The surface the binder covers is a patchwork of helix, strand and loop, where aromatic side chains lie among arginines, glutamines and small alanines. It belongs to a RelE/ParE family toxin from a type II toxin-antitoxin system of an uncultured Sphingomonas species.

Target: MLRFRTSEAAKADIRDIERYSRSAFGARAAGEYLRGLRGVFDRIVERPLAGAVVRQFADDLRSVGYRAHRIYYRIEGAEDLVVIRVLHQAQDAASILSDPQ

Starting minibinder, 92 residues: MLKLLKLLLEKEEEEIFEKLKKLVEKAENEEDSSEIIEEFKEIIKENFPELFEDEEDEEEAVKKLFIDFSNFAGIFPDYNYEEGVEKFKEIQ

Predicted complex (target, then binder):
């Protein structure tokens, strides 16, 4: 089983999502959204090759959608699954991800 | 932030609400949402031109409306129009 990690940028993304969701829709709704997001992380760890390959990068970057957001991740080394970013589906992911993490 | 949702409810535009919801759901399955956001824009401009009244940059305004609507739809993913109305009233 791969060890799950999040990048510092992804941690900031998740904090921003929590803050926005709580402010806009209340703490209960935000909590439910974040619990679902963590459920996706669990599924990615279980099936790391299920996500769509992000063709712009040769380093096995993959993505999975979760409601309004898209999770970008890759396997680093033999043992780590790393969530690189959690971006809103309207953001320019190609531009944002062109900066190596 | 909730201007679009308020207009949809005030004008009883259930059909438009469901059309926009389907666009947002389609965007969940796409890495590039550009064409979907353009279609979203055309629907909004045709039905709610007042949302662009004070906007110099229509593309930025559409993006903000799309983000707000998609965040609402993502938070309450199983709502139909009637349930969307109830959820909107709960967060007021």
């Amino acid at each position: 089983m791969l060890r799950f990690r999040t990048s510092e940028a992804a941690k900031a993304d998740i904090r921003d999502i929590e803050r926005y969701s709580r402010s806009a829709f209340g703490a209960r709704a935000a909590g439910e959204y974040l619990r679902g997001l963590r459920g996706v992380f669990d599924r990615i760890v279980e099936r790391p090759l299920a996500g769509a390959v992000v063709r712009q990068f040769a380093d096995d970057l993959r993505s999975v959608g979760y409601r309004a957001h898209r999770i970008y991740y890759r396997i680093e080394g033999a043992e780590d699954l790393v969530v690189i970013r959690v971006l809103h589906q309207a953001q320019d992911a190609a531009s944002i991800l062109s900066d190596p993490q | 932030m909730l201007k679009l949702l308020k207009l949809l409810l005030e004008k009883e535009e259930e059909e438009i609400f469901e059309k926009l919801k389907k666009l947002v759901e389609k965007a969940e399955n796409e890495e590039d949402s550009s064409e979907i956001i353009e279609e979203f824009k055309e629907i909004i401009k045709e039905n709610f031109p007042e949302l662009f009244e004070d906007e110099e940059d229509e593309e930025e305004a559409v993006k903000k409306l799309f983000i707000d609507f998609s965040n609402f739809a993502g938070i309450f993913p199983d709502y139909n129009y009637e349930e969307g109305v109830e959820k909107f009233k709960e967060i007021q």

All structures and outcomes here are computed, with the effect of each change inferred from a predicted interface rather than measured. Each variant is made from the best design so far, called the template, and compared with it. The first template is the starting design, which has no reliable placement on the target.

Problem: What does N71S+G74S do, putting two serines in the binder's fifth helix?

Solution: It is expected to hurt. An amide gives way to a shorter hydroxyl side chain and a glycine gains bulk, but neither design docks convincingly enough for contacts to explain the result.

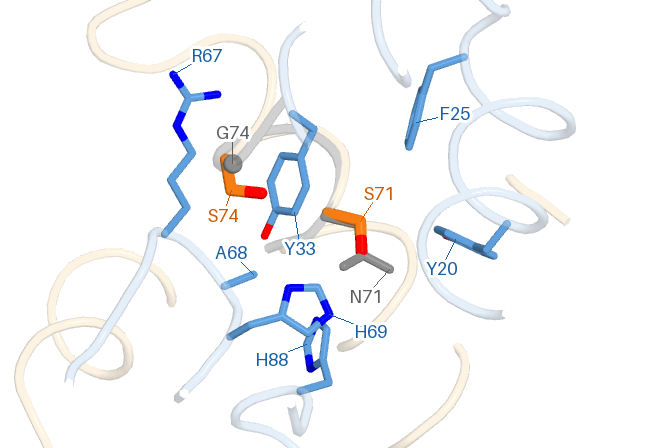
N71S+G74S near target Tyr20, Phe25, Arg67 and His88, with old side chains gray, new ones orange and target residues blue. In every panel, a dashed line is a polar contact in that particular model; the text follows the consensus of the predictions, so the two can differ.

Problem: In the same helix, how does F72I+G74R fare?

Solution: The variant is predicted to bind worse. It loses an aromatic ring and gains a long, positive side chain. With the pose still uncertain, neither can be singled out.

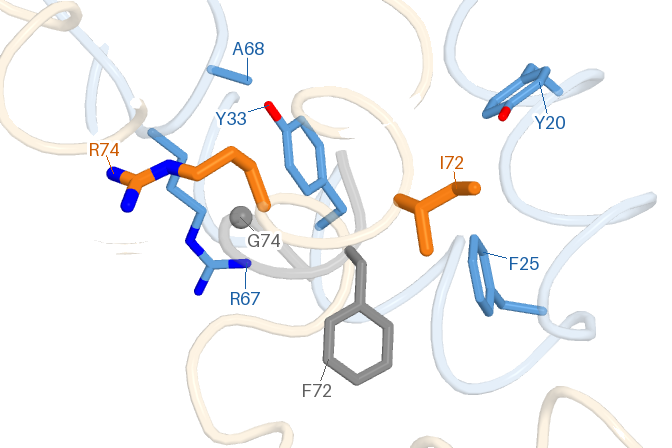
F72I+G74R with target Tyr20, Phe25, Tyr33 and Arg67.

Problem: What about K63F+F76V, in the fifth helix and the loop after it?

Solution: Predicted binding falls. A ring replaces a charge at binder position 63, while position 76 shrinks to valine. There are no dependable contacts to show which matters.

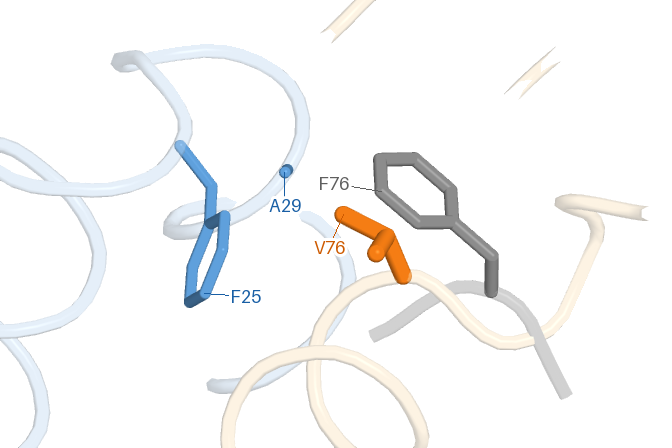
F76V beside target Phe25 and Ala29.

Problem: How does F72D+F76W compare, exchanging two binder phenylalanines?

Solution: This pair is expected to hurt. Aspartate brings charge and generally suits helices poorly, and tryptophan needs extra room, but the unsettled pose leaves the cause open.

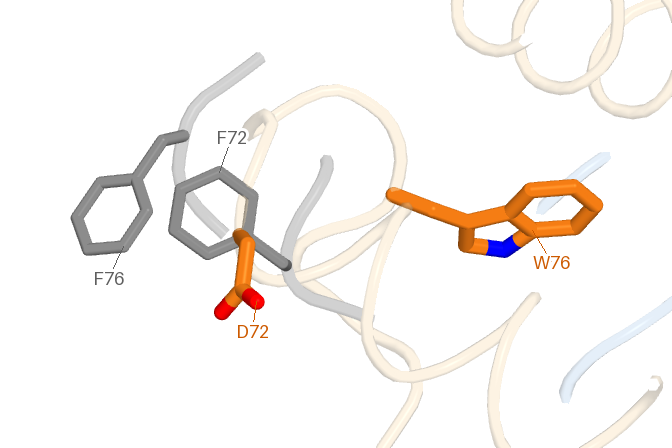
F72D+F76W, with the old binder laid onto the new pose and no target residue near enough to draw.

Problem: What happens with I75W alone, at the end of the fifth helix?

Solution: Worse binding is predicted. The large indole may fit less easily than isoleucine, though no trustworthy contacts support that inference.

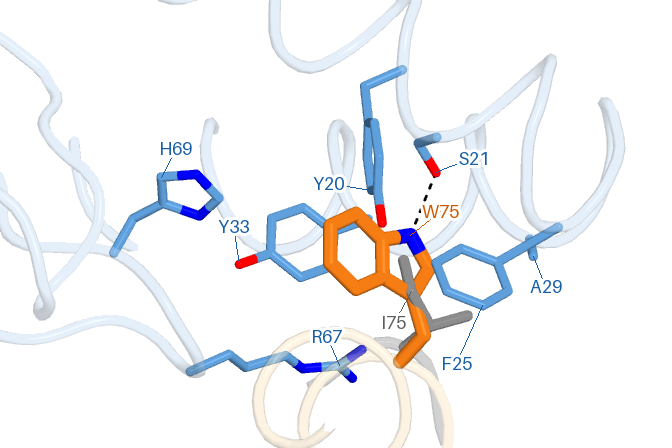
I75W among target Tyr20, Phe25, Ala29, Tyr33 and Arg67.

Problem: What if binder positions 71 and 75 both shrink, through N71S+I75V?

Solution: Predicted binding is about the same, and the template stays. Both designs lack a settled position on the target, so this says little about either side chain's fit.

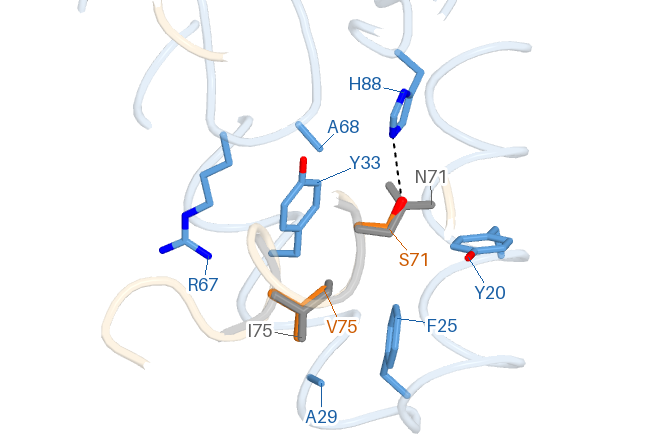
N71S+I75V with target Tyr20, Phe25, Tyr33 and His88.

Problem: What follows from D68F+G74E, which adds a ring and moves a negative charge along the fifth helix?

Solution: The combination is expected to hurt, again without reliable contacts. Every variant replacing binder Gly74 has so far done worse, but each also carries another replacement.

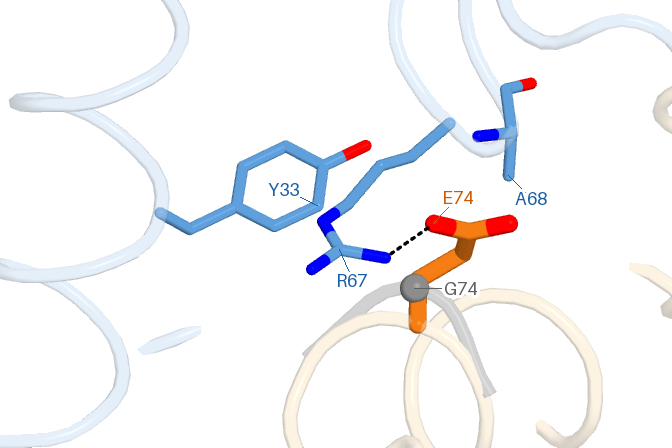
G74E near target Tyr33, Arg67 and Ala68.

Problem: How does I37D+S70Y fare, changing the third and fifth helices?

Solution: It is predicted to bind worse. A hydrophobic side chain becomes charged and a small one becomes bulky, but the docking is too doubtful to assign blame.

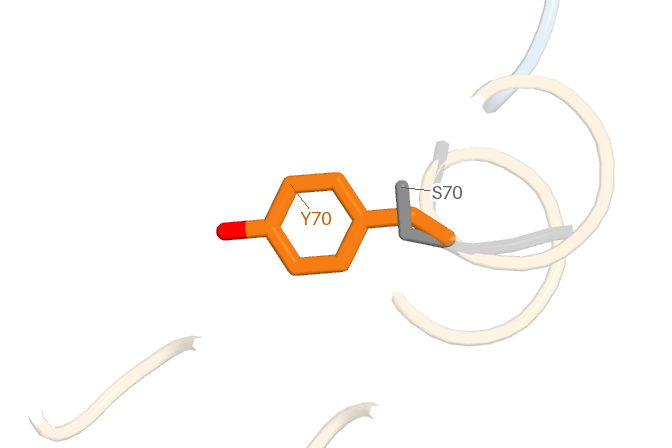
S70Y, with the old binder superimposed on the new pose and no target residue within drawing range.

Problem: What does N29S do in the second helix?

Solution: It is expected to make little difference and is not kept. One small polar residue replaces another, and the binder's placement remains unresolved.

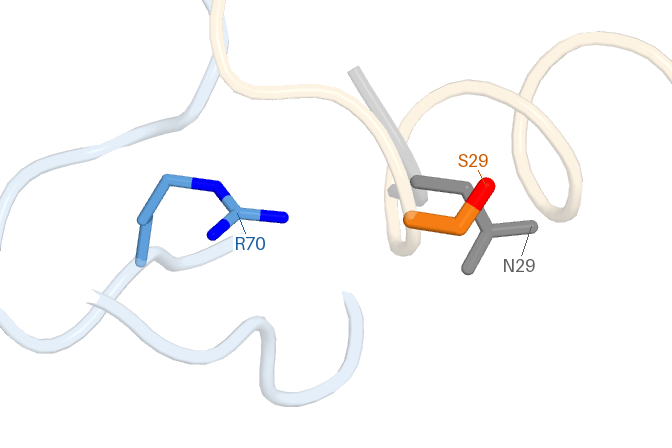
N29S beside target Arg70.

Problem: And A27E, in that same helix?

Solution: Weaker binding is predicted. Glutamate adds length and charge where there was only a methyl group, though no credible pose shows why that should matter.

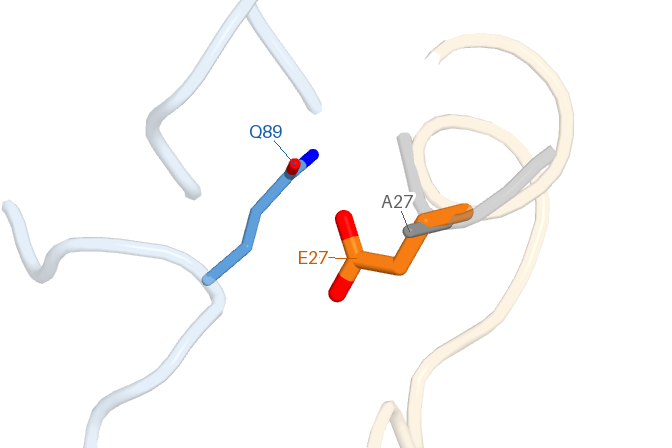
A27E beside target Gln89.

Problem: What comes of E31P+I67Y, in the loop after the second helix and in the fifth helix?

Solution: This variant is predicted to bind far better and becomes the template. The binder now takes a definite position. Its Tyr67 rests against target Tyr20, His88 and Ala90, while its Pro31 grazes target Ala52, Ser63, Arg70 and Tyr72. The tyrosine ring plausibly offers a broad packing surface, and proline may stiffen the loop. Because they arrive together, neither earns the credit alone.

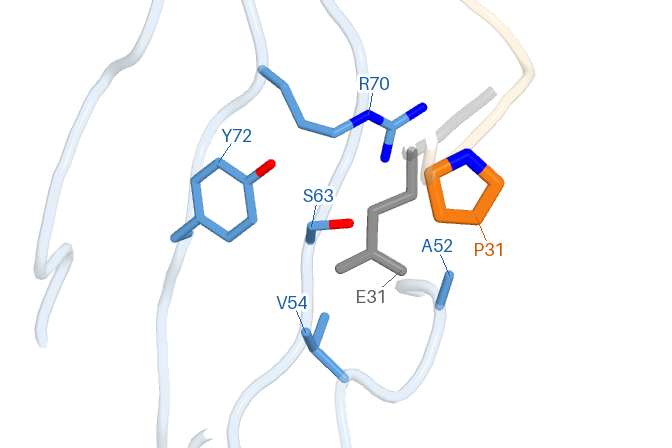
E31P with target Ala52, Val54, Ser63, Arg70 and Tyr72.

Problem: Further along that loop, what does S33L do?

Solution: It is expected to hurt. Binder Ser33 hydrogen-bonds to the backbone of target Gln89, whereas leucine can only lean against that residue. The backbone hydrogen bond between binder Glu30 and target Arg70 also goes, as does the packing of binder Phe66 against target Ala90. Binder Pro31 settles against target Arg70, apparently without making up for these losses.

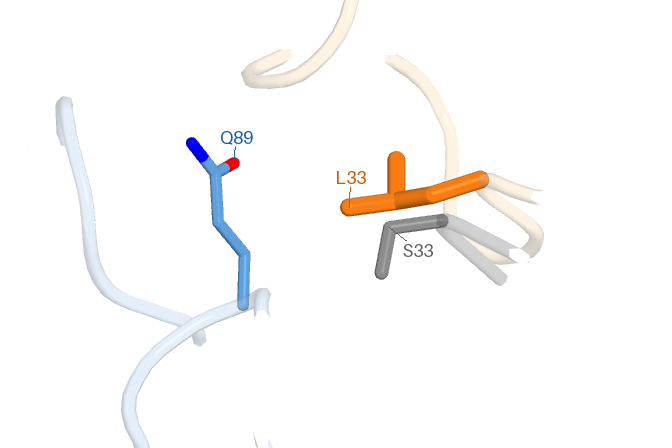
S33L next to target Gln89.

Problem: How does S33T compare at the same position?

Solution: Threonine is expected to help, and it joins the template. Its hydroxyl preserves the bond to the target's Gln89 backbone, and binder Pro31 gains packing against target Arg70. Leucine brings that packing too, so the likely advantage is gaining it while keeping the hydrogen bonds.

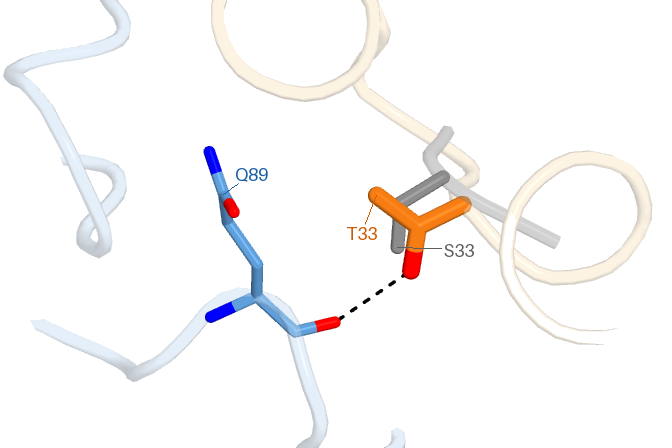
S33T next to target Gln89.

Problem: What is the effect of F66L, in the fifth helix?

Solution: Far worse binding is predicted. Binder Phe66 lies across target Gln89 and Ala90, but leucine reaches only Ala90, and binder Tyr67 loses its own contact with that alanine. New packing of binder Ala27 against target Gln89 and binder Asn71 against target His88 does not compensate. The flat ring seems to cover this target loop and support its neighbour in a way leucine cannot.

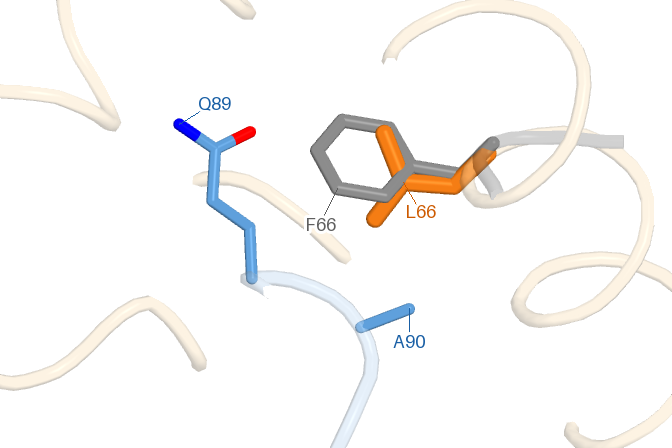
F66L with target Gln89 and Ala90.

Problem: What does P77R do in the loop after the fifth helix?

Solution: It is predicted to bind better and is carried forward. Like proline, binder Arg77 lies against target Arg67, although it now brings positive charges close together. Binder Asn71 also gains packing against target His88. Arginines can stack despite their charge, and removing proline may free the loop, but the contacts do not clearly explain the gain.

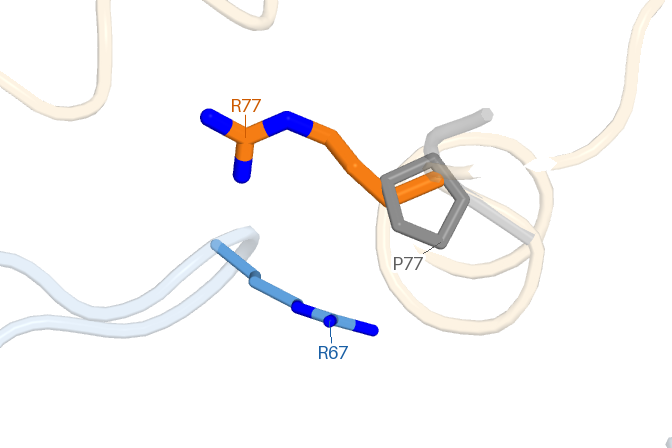
P77R beside target Arg67.

Problem: How does S70V+D78N fare, in the fifth helix and the following loop?

Solution: It is expected to hurt greatly, and the binder no longer docks reliably. In the template, binder Ser70 hydrogen-bonds to target His88, while binder Asp78 only brushes target Arg67. Valine has no hydroxyl for that bond, which makes it a natural suspect. However, asparagine removes a negative charge near the arginines, and the two effects are not separated.

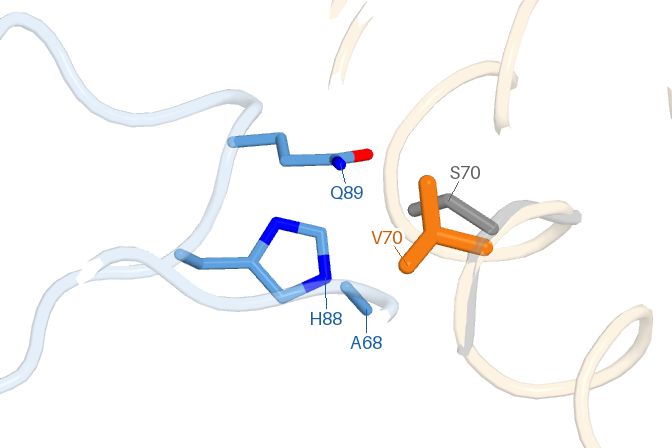
S70V, with the variant laid onto the earlier design's pose beside target Ala68, His88 and Gln89.

Problem: What happens with K63R+N71S, both in the fifth helix?

Solution: Better binding is predicted, making this the template. Binder Lys63 scarcely reaches target Ala90, whereas arginine hydrogen-bonds to its backbone. Binder Ser71 keeps asparagine's bond to target His88 and its packing against Tyr20 and Phe25, but gives up the bond to Tyr20 and the packing against His88.

Elsewhere, binder Leu2 meets target Phe25, and binder Pro31 meets target Val54 and Phe57. Binder Glu28 loses its packing against target Gly65 and Tyr66 and its bond to the Arg67 backbone. Arginine's longer reach may contribute, but neither replacement is tested alone.

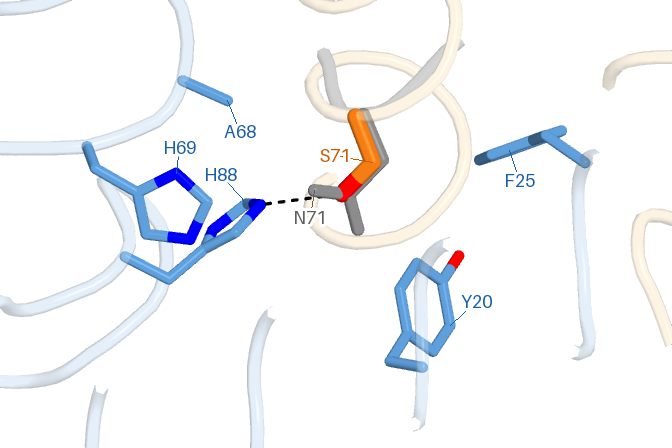
N71S among target Tyr20, Phe25, Ala68, His69 and His88.

Problem: What does L9A+G74A do, placing alanines in the first and fifth helices?

Solution: The pair is expected to hurt and is dropped. Binder Ala74 keeps glycine's backbone bond to target Arg67 and adds packing against Arg67 and Ala68. However, binder Leu2 leaves target Phe25, and the charge of binder Arg77 comes close to target Arg67 again. Position 9 has no lasting target contact either way, so trimming it may instead disturb the binder's own packing. Either replacement could be responsible.

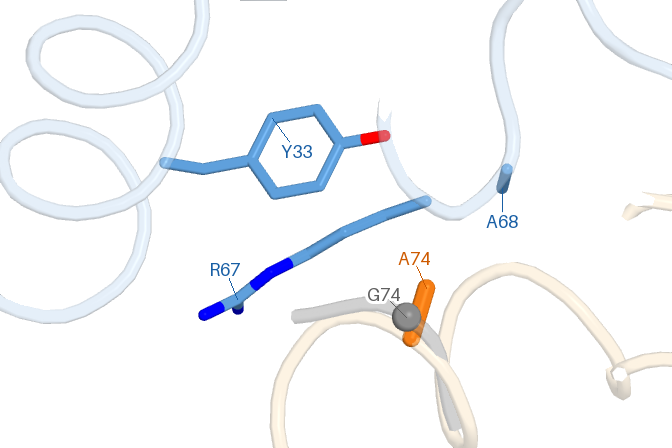
G74A near target Tyr33, Arg67 and Ala68.

The best design carries E31P+S33T+K63R+I67Y+N71S+P77R. It has a confidently modelled interface and is predicted to bind far better than the start.

Final sequence: MLKLLKLLLEKEEEEIFEKLKKLVEKAENEPDTSEIIEEFKEIIKENFPELFEDEEDEEEAVRKLFYDFSSFAGIFRDYNYEEGVEKFKEIQ

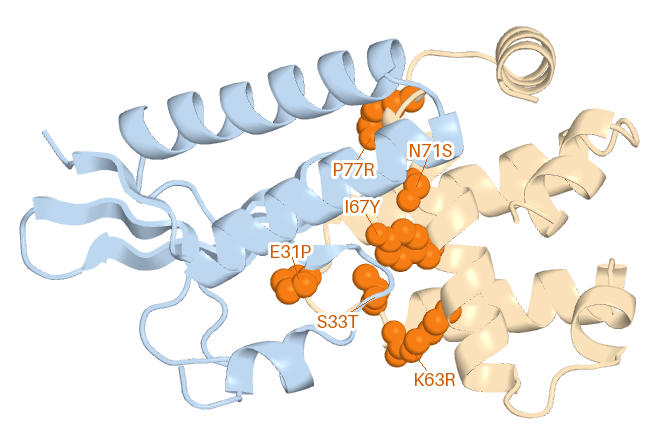
The final complex, with the target pale blue, the binder pale orange and side chains that differ from the start as orange spheres.

The predictions favor a binder whose fifth helix carries much of the interface. Aromatic rings suit binder positions 66 and 67, with Phe66 against target Gln89 and Ala90, and Tyr67 against target Tyr20, His88 and Ala90. Small polar side chains at 70 and 71 hydrogen-bond to target His88, while binder Arg63 reaches the target's Ala90 backbone. Binder Phe72, Ile75 and Phe76 form a hydrophobic cluster around target Phe25, although replacements there are tested only on uncertain poses.

In the binder's loops, the favored design has proline at 31, a hydroxyl at 33, preferably threonine, and arginine at 77. The predictions argue against leucine at 33 or 66 and, less directly because the replacements are paired, against removing the Ser70 hydroxyl or enlarging Gly74.